A nanobody and its variants against a Segatella RelE/ParE toxin

The starting design was a 120-residue nanobody lying across a mostly helical face of a type II toxin-antitoxin system RelE/ParE family toxin from Segatella. All structures, and each change's effect on binding, were computed rather than measured.

Target sequence: MEIEWSLLASRQLNDVLDFVATEYGSITARKVFDKFDANVNSLLRNPNRGILDSDLSDSQFTVRHLQLFPNVLYYVVKGDSIIISAVMHYKQSPQTVYKTVMQSLERYR

Starting nanobody: QVQLVESGGALVQPGGSLRLSCAASGRTFSRLEMRWYRQAPGKEREWVAYIMGFDIVTLYEDSVKGRFTISRDDARNTVYLQMNSLKPEDTAVYYCAAKDESDDPPILYWGQGTQVTVSS

A model of the two together, with the target as the first chain:
């Protein structure tokens, strides 16, 4: 099993870290980064531990998420890869989440 | 097994600039999370900057933010730390470190360090 961050999820994580660093300082931003890193790494041992998102899933992709409050990390398992597809604030509308996750997954179809 | 070799440490004047390099081998470079740490005399080793992914995810310690820039060159398997507006308090041994995101358990690999001295 390998971890792959999509371009979109990488940009979204960077935006989260920039915001946290600006508002709360670099020590807090590092703790947020370490939280994402540890939780993503745990998927190597238990790739299906995330909550199923049936509304985001289709015949090709089973979408799951991890709750990393106040953010939600969306991912899929494709072959031997765990693809981190999006990182979004928990208050984002379901329509925005759907559009964003579908767009992120398009290059992996 | 990841091997890391730092270079570029020097004596520079306050306000000066310096670029550190760290060459990595032993793994696919694009999968490595690269980091810079530093250790001043009599102090604990502290993180300076992280970079991972497509050079997109970066994180800086507050005292260097805006002055230091971490970057990477996948073609040369090398991470850089560009240090501008150097201050005497930046004097330290600078260490490169690497982590493979797909290792379980996570392992942090270290270089030998390179000395940076900021002094008149």
């Amino acid at each position: 099993m390998e971890i792959e961050w999509s371009l979109l999820a990488s940009r979204q994580l960077n935006d989260v870290l920039d915001f946290v660093a600006t508002e709360y300082g670099s020590i807090t931003a590092r703790k947020v980064f370490d939280k994402f890193d540890a939780n993503v790494n745990s998927l190597l041992r238990n790739p299906n531990r995330g909550i199923l998102d049936s509304d985001l899933s289709d015949s090709q992709f089973t979408v799951r998420h991890l709750q990393l409050f106040p953010n939600v990390l969306y991912y899929v398992v494709k072959g031997d890869s765990i693809i981190i597809s999006a990182v979004m604030h928990y208050k984002q509308s379901p329509q925005t989440v759907y559009k964003t996750v579908m767009q992120s997954l398009e290059r992996y179809r | 097994q990841v091997q890391l070799v730092e270079s570029g440490g020097a004596l520079v004047q306050p306000g000066g600039s310096l670029r550190l390099s760290c060459a990595a081998s032993g793994r696919t470079f694009s999968r490595l999370e690269m980091r810079w740490y530093r250790q001043a005399p009599g102090k604990e080793r502290e993180w300076v900057a992280y970079i991972m992914g497509f050079d997109i995810v970066t994180l800086y310690e507050d005292s260097v933010k805006g002055r230091f820039t971490i970057s990477r060159d996948d073609a040369r398997n090398t991470v850089y730390l560009q240090m501008n507006s150097l201050k005497p308090e930046d004097t330290a041994v600078y260490y490169c470190a690497a982590k493979d995101e797909s290792d379980d358990p996570p392992i942090l690999y270290w270089g030998q360090g390179t000395q940076v001295t900021v002094s008149s």

Numbering is sequential along each chain, with no antibody scheme applied. In the binder's CDR2, Y50, M52, V57 and L59 covered target W5, S10, L13, A29, R30 and F33. CDR3 reached target D37, N41 and R45, while R31 in CDR1 formed a salt bridge with target E2. Framework residues W47 and D62 rested against target S26.

Trial 1 made E33T/F54G/E101Y. Binder E33 had lain against target F33, close to the like charge of D37; F54 had touched target L7, and E101 had made a backbone hydrogen bond with target N41. The variant was a better predicted binder and became the current lead. The pose shifted, and T33 and Y101 both hydrogen-bonded to target D37, with the tyrosine also lying along A38 and N41. G54 made no lasting contact. Binder R31 traded target E2 for the backbone of M1, binder R35 gained a salt bridge with target D34, and M52 reached target L13. Replacing acids with hydroxyl groups beside an aspartate probably helped, though no single substitution can take the credit.

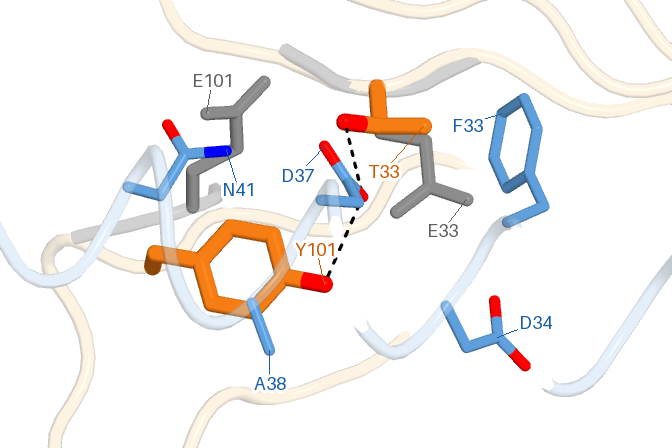
E101Y and E33T near target F33, D37 and N41, with the old binder laid onto the new pose, old side chains gray, new ones orange and target residues blue. Throughout, dashed lines are the polar contacts of just the one model drawn; only those that persist from model to model count as bonds in the text.

Trial 2 tested S30N/R35E/L59M. In the current lead, S30 hydrogen-bonded to target E2, R35 paired with target D34, and L59 covered target A29, R30 and F33. The calculation strongly disfavored the combination and gave no reliable pose. Turning a salt bridge into a pair of acids was a plausible cause, but that substitution was not isolated.

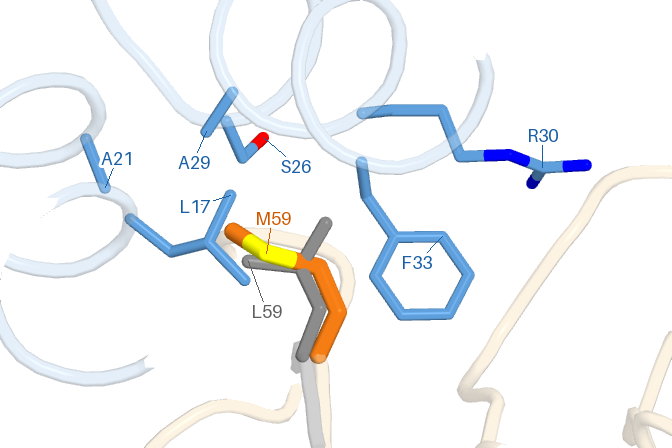
L59M among target L17, A29, R30 and F33.

Trial 3, T33S, removed a methyl group from the threonine that touched target F33 and hydrogen-bonded to D37. The predicted effect was about neutral, and T33 was retained. Serine lost the packing but kept the hydrogen bond, suggesting that the hydroxyl mattered more than the methyl.

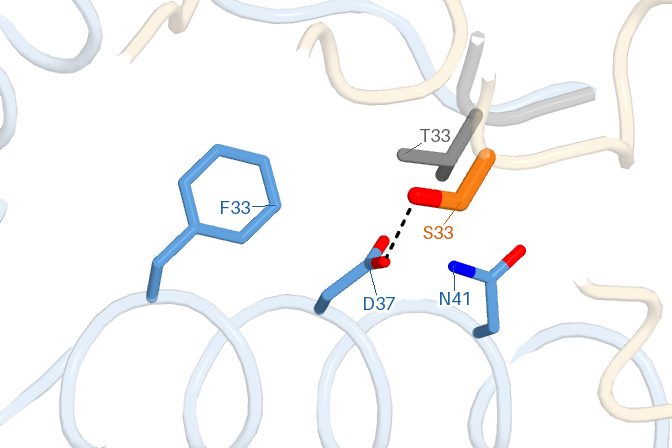
T33S beside target F33, D37 and N41.

Trial 4 made V57L, where valine sat against target S10 and L13. This was predicted to weaken binding greatly. Leucine kept those contacts and added target W5, but binder M52 lost its hold on target W5, L13 and F36. The leucine's shape probably displaced the neighboring methionine, costing more than it contributed.

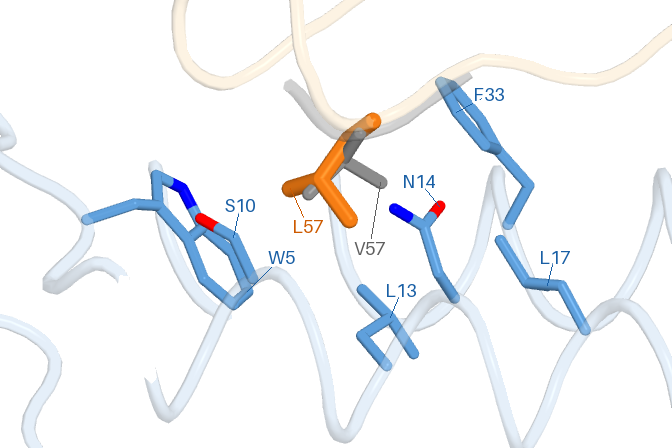
V57L near target W5, S10, L13 and N14.

Trial 5 combined Y50I/V57Q/L59I, in the CDR2 patch covering target S10, L13, A29, R30 and F33. The result was a poorer predicted binder. Each position kept its partners, and Q57 added hydrogen bonds to target S10. However, binder T33 slipped off target F33, and the backbone bonds from T58 to target N14 and from S102 to target R45 disappeared. The local gains apparently did not repay a looser fit elsewhere.

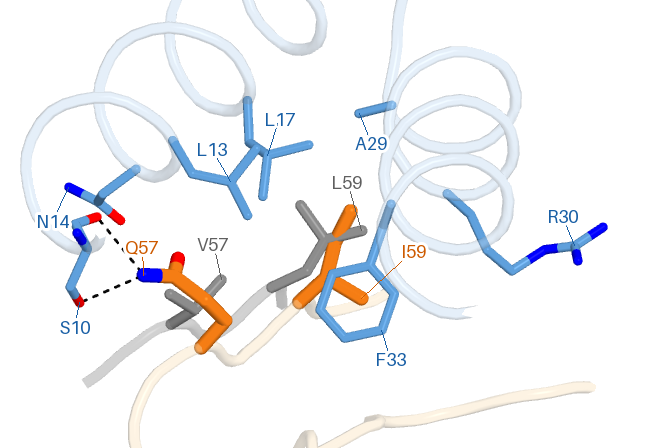
V57Q and L59I with target S10, L13, A29, R30 and F33.

Trial 6 introduced T33S/M52L/I56D. T33 had bonded to target D37, M52 had nestled among target W5, L13, F33, F36 and D37, and I56 had touched target S10 and made a backbone bond with N14. The predicted effect was strongly negative. S33 kept its hydrogen bond and D56 kept the isoleucine's contacts, but L52 reached only target F33 and D37. Since T33S alone was neutral, the lost hydrophobic packing was the likely cause, although the new charge at 56 may have contributed.

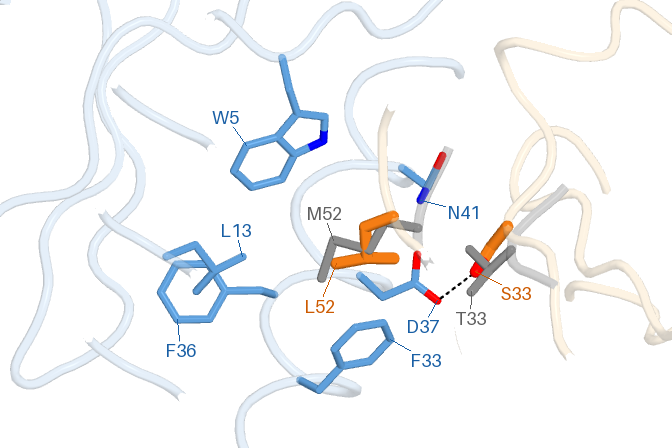
M52L and T33S with target W5, L13, F33, F36 and D37.

Trial 7 made M52V alone, within that same largely hydrophobic cluster. The variant was a far poorer predicted binder and could not be placed with confidence. Valine, short and branched near the backbone, presumably could not span the space that methionine filled.

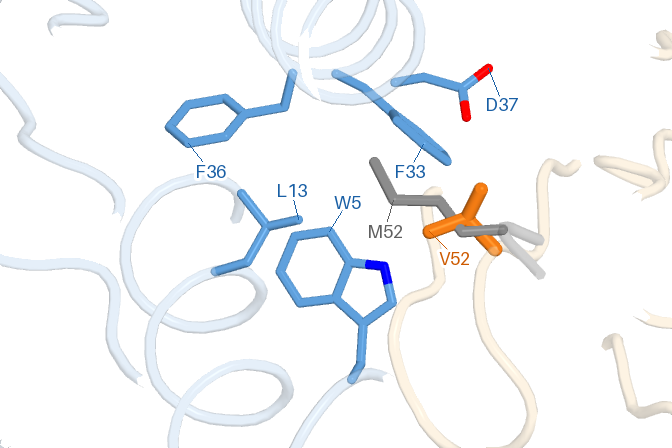
M52V among target W5, L13, F33, F36 and D37.

Trial 8, T33L, put a larger, nonpolar side chain in place of the hydroxyl partner of target D37. It was expected to hurt binding badly. Leucine only grazed target D37 and N41, and binder M52 came away from target W5 and F36. Taken with the serine result, this suggested a need for a small hydrogen-bond donor here.

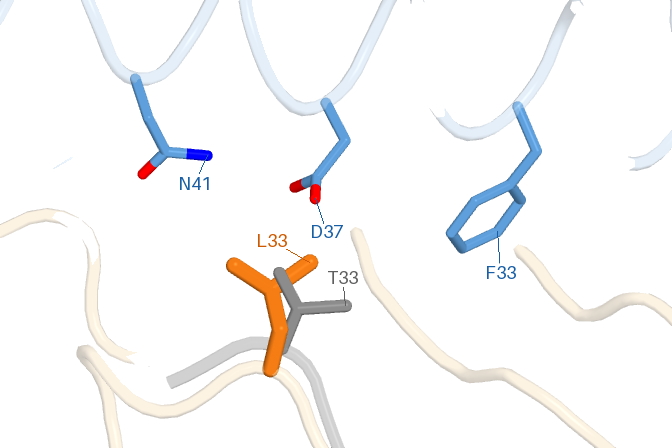
T33L beside target F33, D37 and N41.

Trial 9 tested Y101L. The tyrosine had stretched along target D37, A38 and N41, hydrogen-bonding to D37 and, through the backbone, to R45. The substitution was heavily disfavored by the calculation, and no dependable pose emerged. Leucine offers neither a flat ring nor a hydroxyl, and either loss could have been responsible.

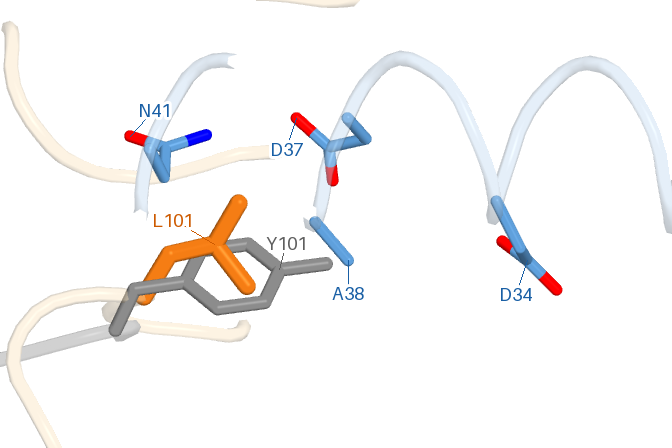
Y101L near target D34, D37, A38 and N41.

Trial 10, T33Y/V57E/Y101K, replaced both hydroxyl partners of target D37 and the valine against target S10 and L13. Binding was predicted to weaken sharply, and the arrangement of the complex was left uncertain. Bulk at 33, a charge beside target L13 and removal of the ring at 101 were all possible causes.

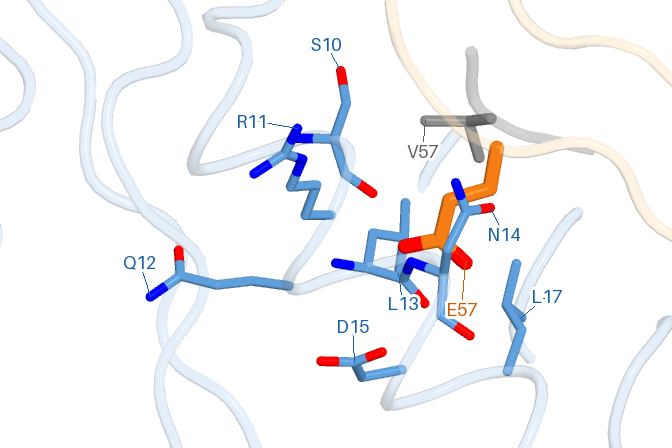
V57E with target S10, L13, N14 and L17.

Trial 11 made I51Y/M52Y/S102D. I51 had only brushed target F33, M52 had filled the hydrophobic cluster, and S102 had made a backbone bond with target R45. This was a much poorer predicted binder. Y51 found no stable partner, and D102 kept the backbone bond. Y52 touched target W5, F33 and D37 and hydrogen-bonded to N41, but missed L13 and F36, while binder T58 lost its bond to target N14. The rigid ring probably could not follow methionine's path into the cluster.

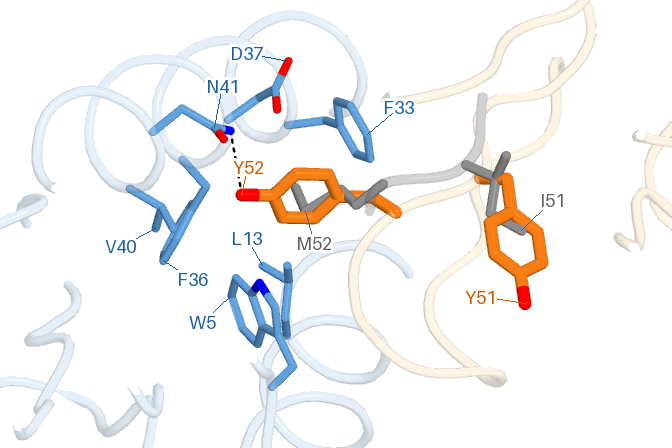
M52Y and I51Y with target W5, L13, F33, F36 and N41.

Trial 12 introduced M52R at the position contacting target W5, L13, F33, F36 and D37. The calculation strongly disfavored it and settled on no convincing pose. Arginine is long and flexible, but burying its charge among nonpolar residues likely cost more than nearby target D37 could repay.

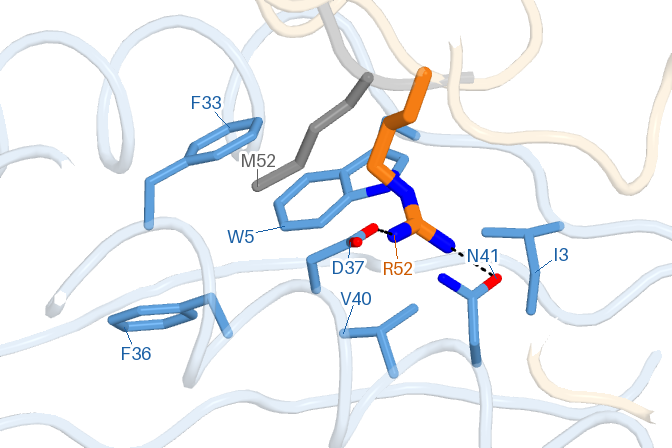
M52R near target W5, F33, F36 and D37.

Trial 13 tested S30T/G53Y/T58V. S30 had hydrogen-bonded to target E2, G53 had scarcely reached target W5, and T58 had made a backbone bond with target N14. The predicted effect was negative. Y53 leaned on target W5, but T30 and V58 retained only glancing contacts. The lost hydrogen bonds may have outweighed the added aromatic packing.

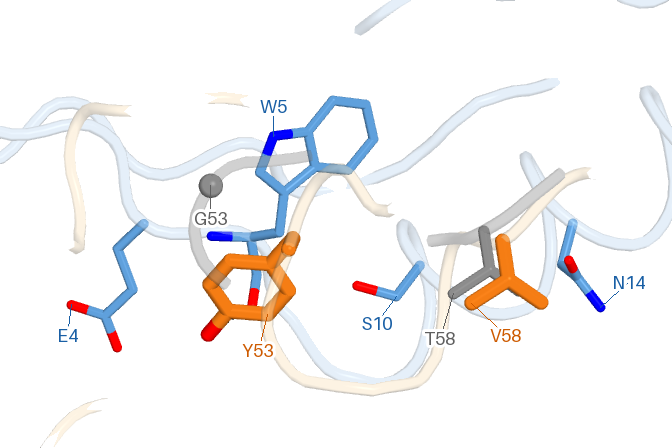
G53Y and T58V with target E4, W5, S10 and N14.

Trial 14 combined T28V/S30F/V57D. T28 had lightly touched target E2, S30 had hydrogen-bonded to it, and V57 had rested on target S10 and L13. The set was expected to hurt binding severely, and gave no trustworthy pose. An acid against target L13 was a reasonable suspect, though the CDR1 substitutions could not be excluded.

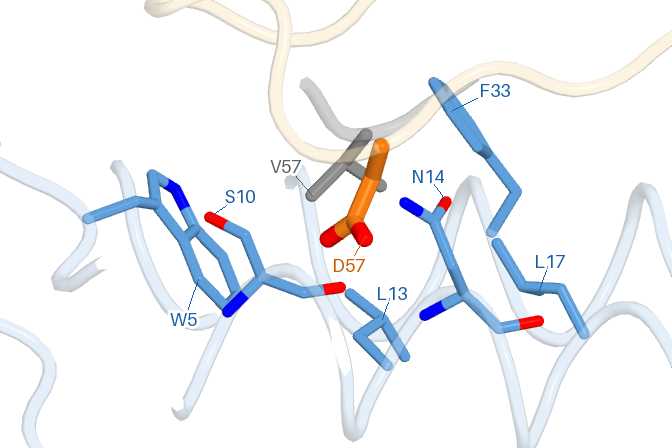
V57D near target W5, S10, L13 and N14.

Trial 15 made I56P, where isoleucine touched target S10 and formed a backbone bond with N14. This was predicted to strengthen binding, and the variant became the current lead. Proline kept the bond to target N14 but gave up the packing on S10, so its contacts did not explain the gain. It may have stiffened CDR2 in a suitable conformation.

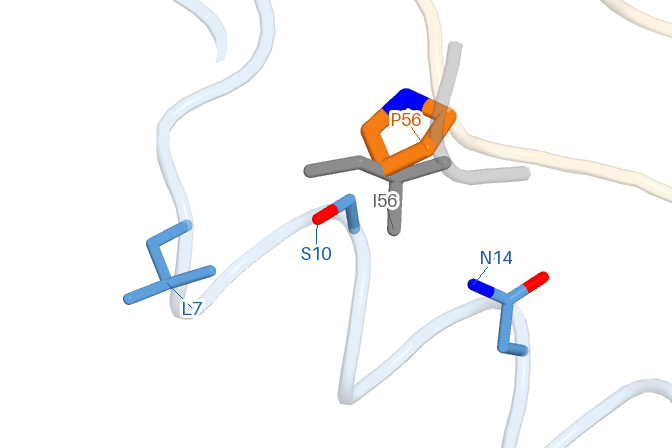
I56P beside target L7, S10 and N14.

Trial 16 applied M52F/P56R/V57D to that design. M52 had occupied the hydrophobic cluster, P56 had bonded to target N14, and V57 had covered target W5, S10 and L13. The predicted effect was strongly negative, with no well-defined pose. A rigid ring at 52, loss of the proline and an acid at 57 could each have spoiled the fit of CDR2.

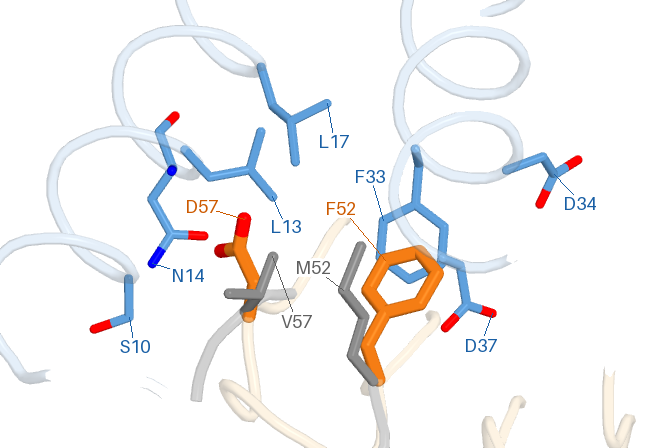
M52F and V57D with target S10, L13, F33 and D37.

The best design overall came from trial 15. It carried E33T/F54G/I56P/E101Y, had a confidently modelled interface, and was a far better predicted binder than the start.

Final nanobody: QVQLVESGGALVQPGGSLRLSCAASGRTFSRLTMRWYRQAPGKEREWVAYIMGGDPVTLYEDSVKGRFTISRDDARNTVYLQMNSLKPEDTAVYYCAAKDYSDDPPILYWGQGTQVTVSS

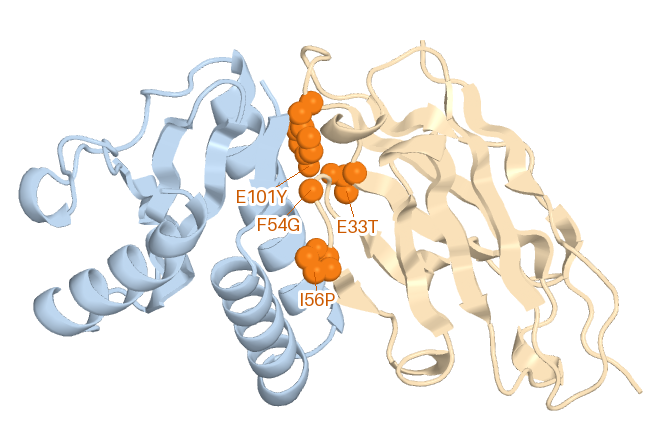
The final complex, with the target pale blue, the binder pale orange and side chains that differ from the start as orange spheres.

Against this target, the predictions favor a close hydrophobic fit around target W5, L13, F33 and F36, supplied by a flexible methionine at binder position 52 and a compact valine at 57, with binder Y50 and L59 covering target R30 and F33. At the target's acidic D37 they favor a small hydroxyl side chain at binder 33, threonine or serine, and tyrosine at 101, while binder R35 pairs with target D34. They also favor proline at binder 56, with CDR2's backbone bonds to target N14 intact. The substitutions to avoid are branched, aromatic or charged residues at 52, leucine at 33, 57 or 101 and, judging only from combined changes, acids at 33, 35 or 57. An added contact is unlikely to help if it dislodges binder M52 or breaks the surrounding hydrogen bonds.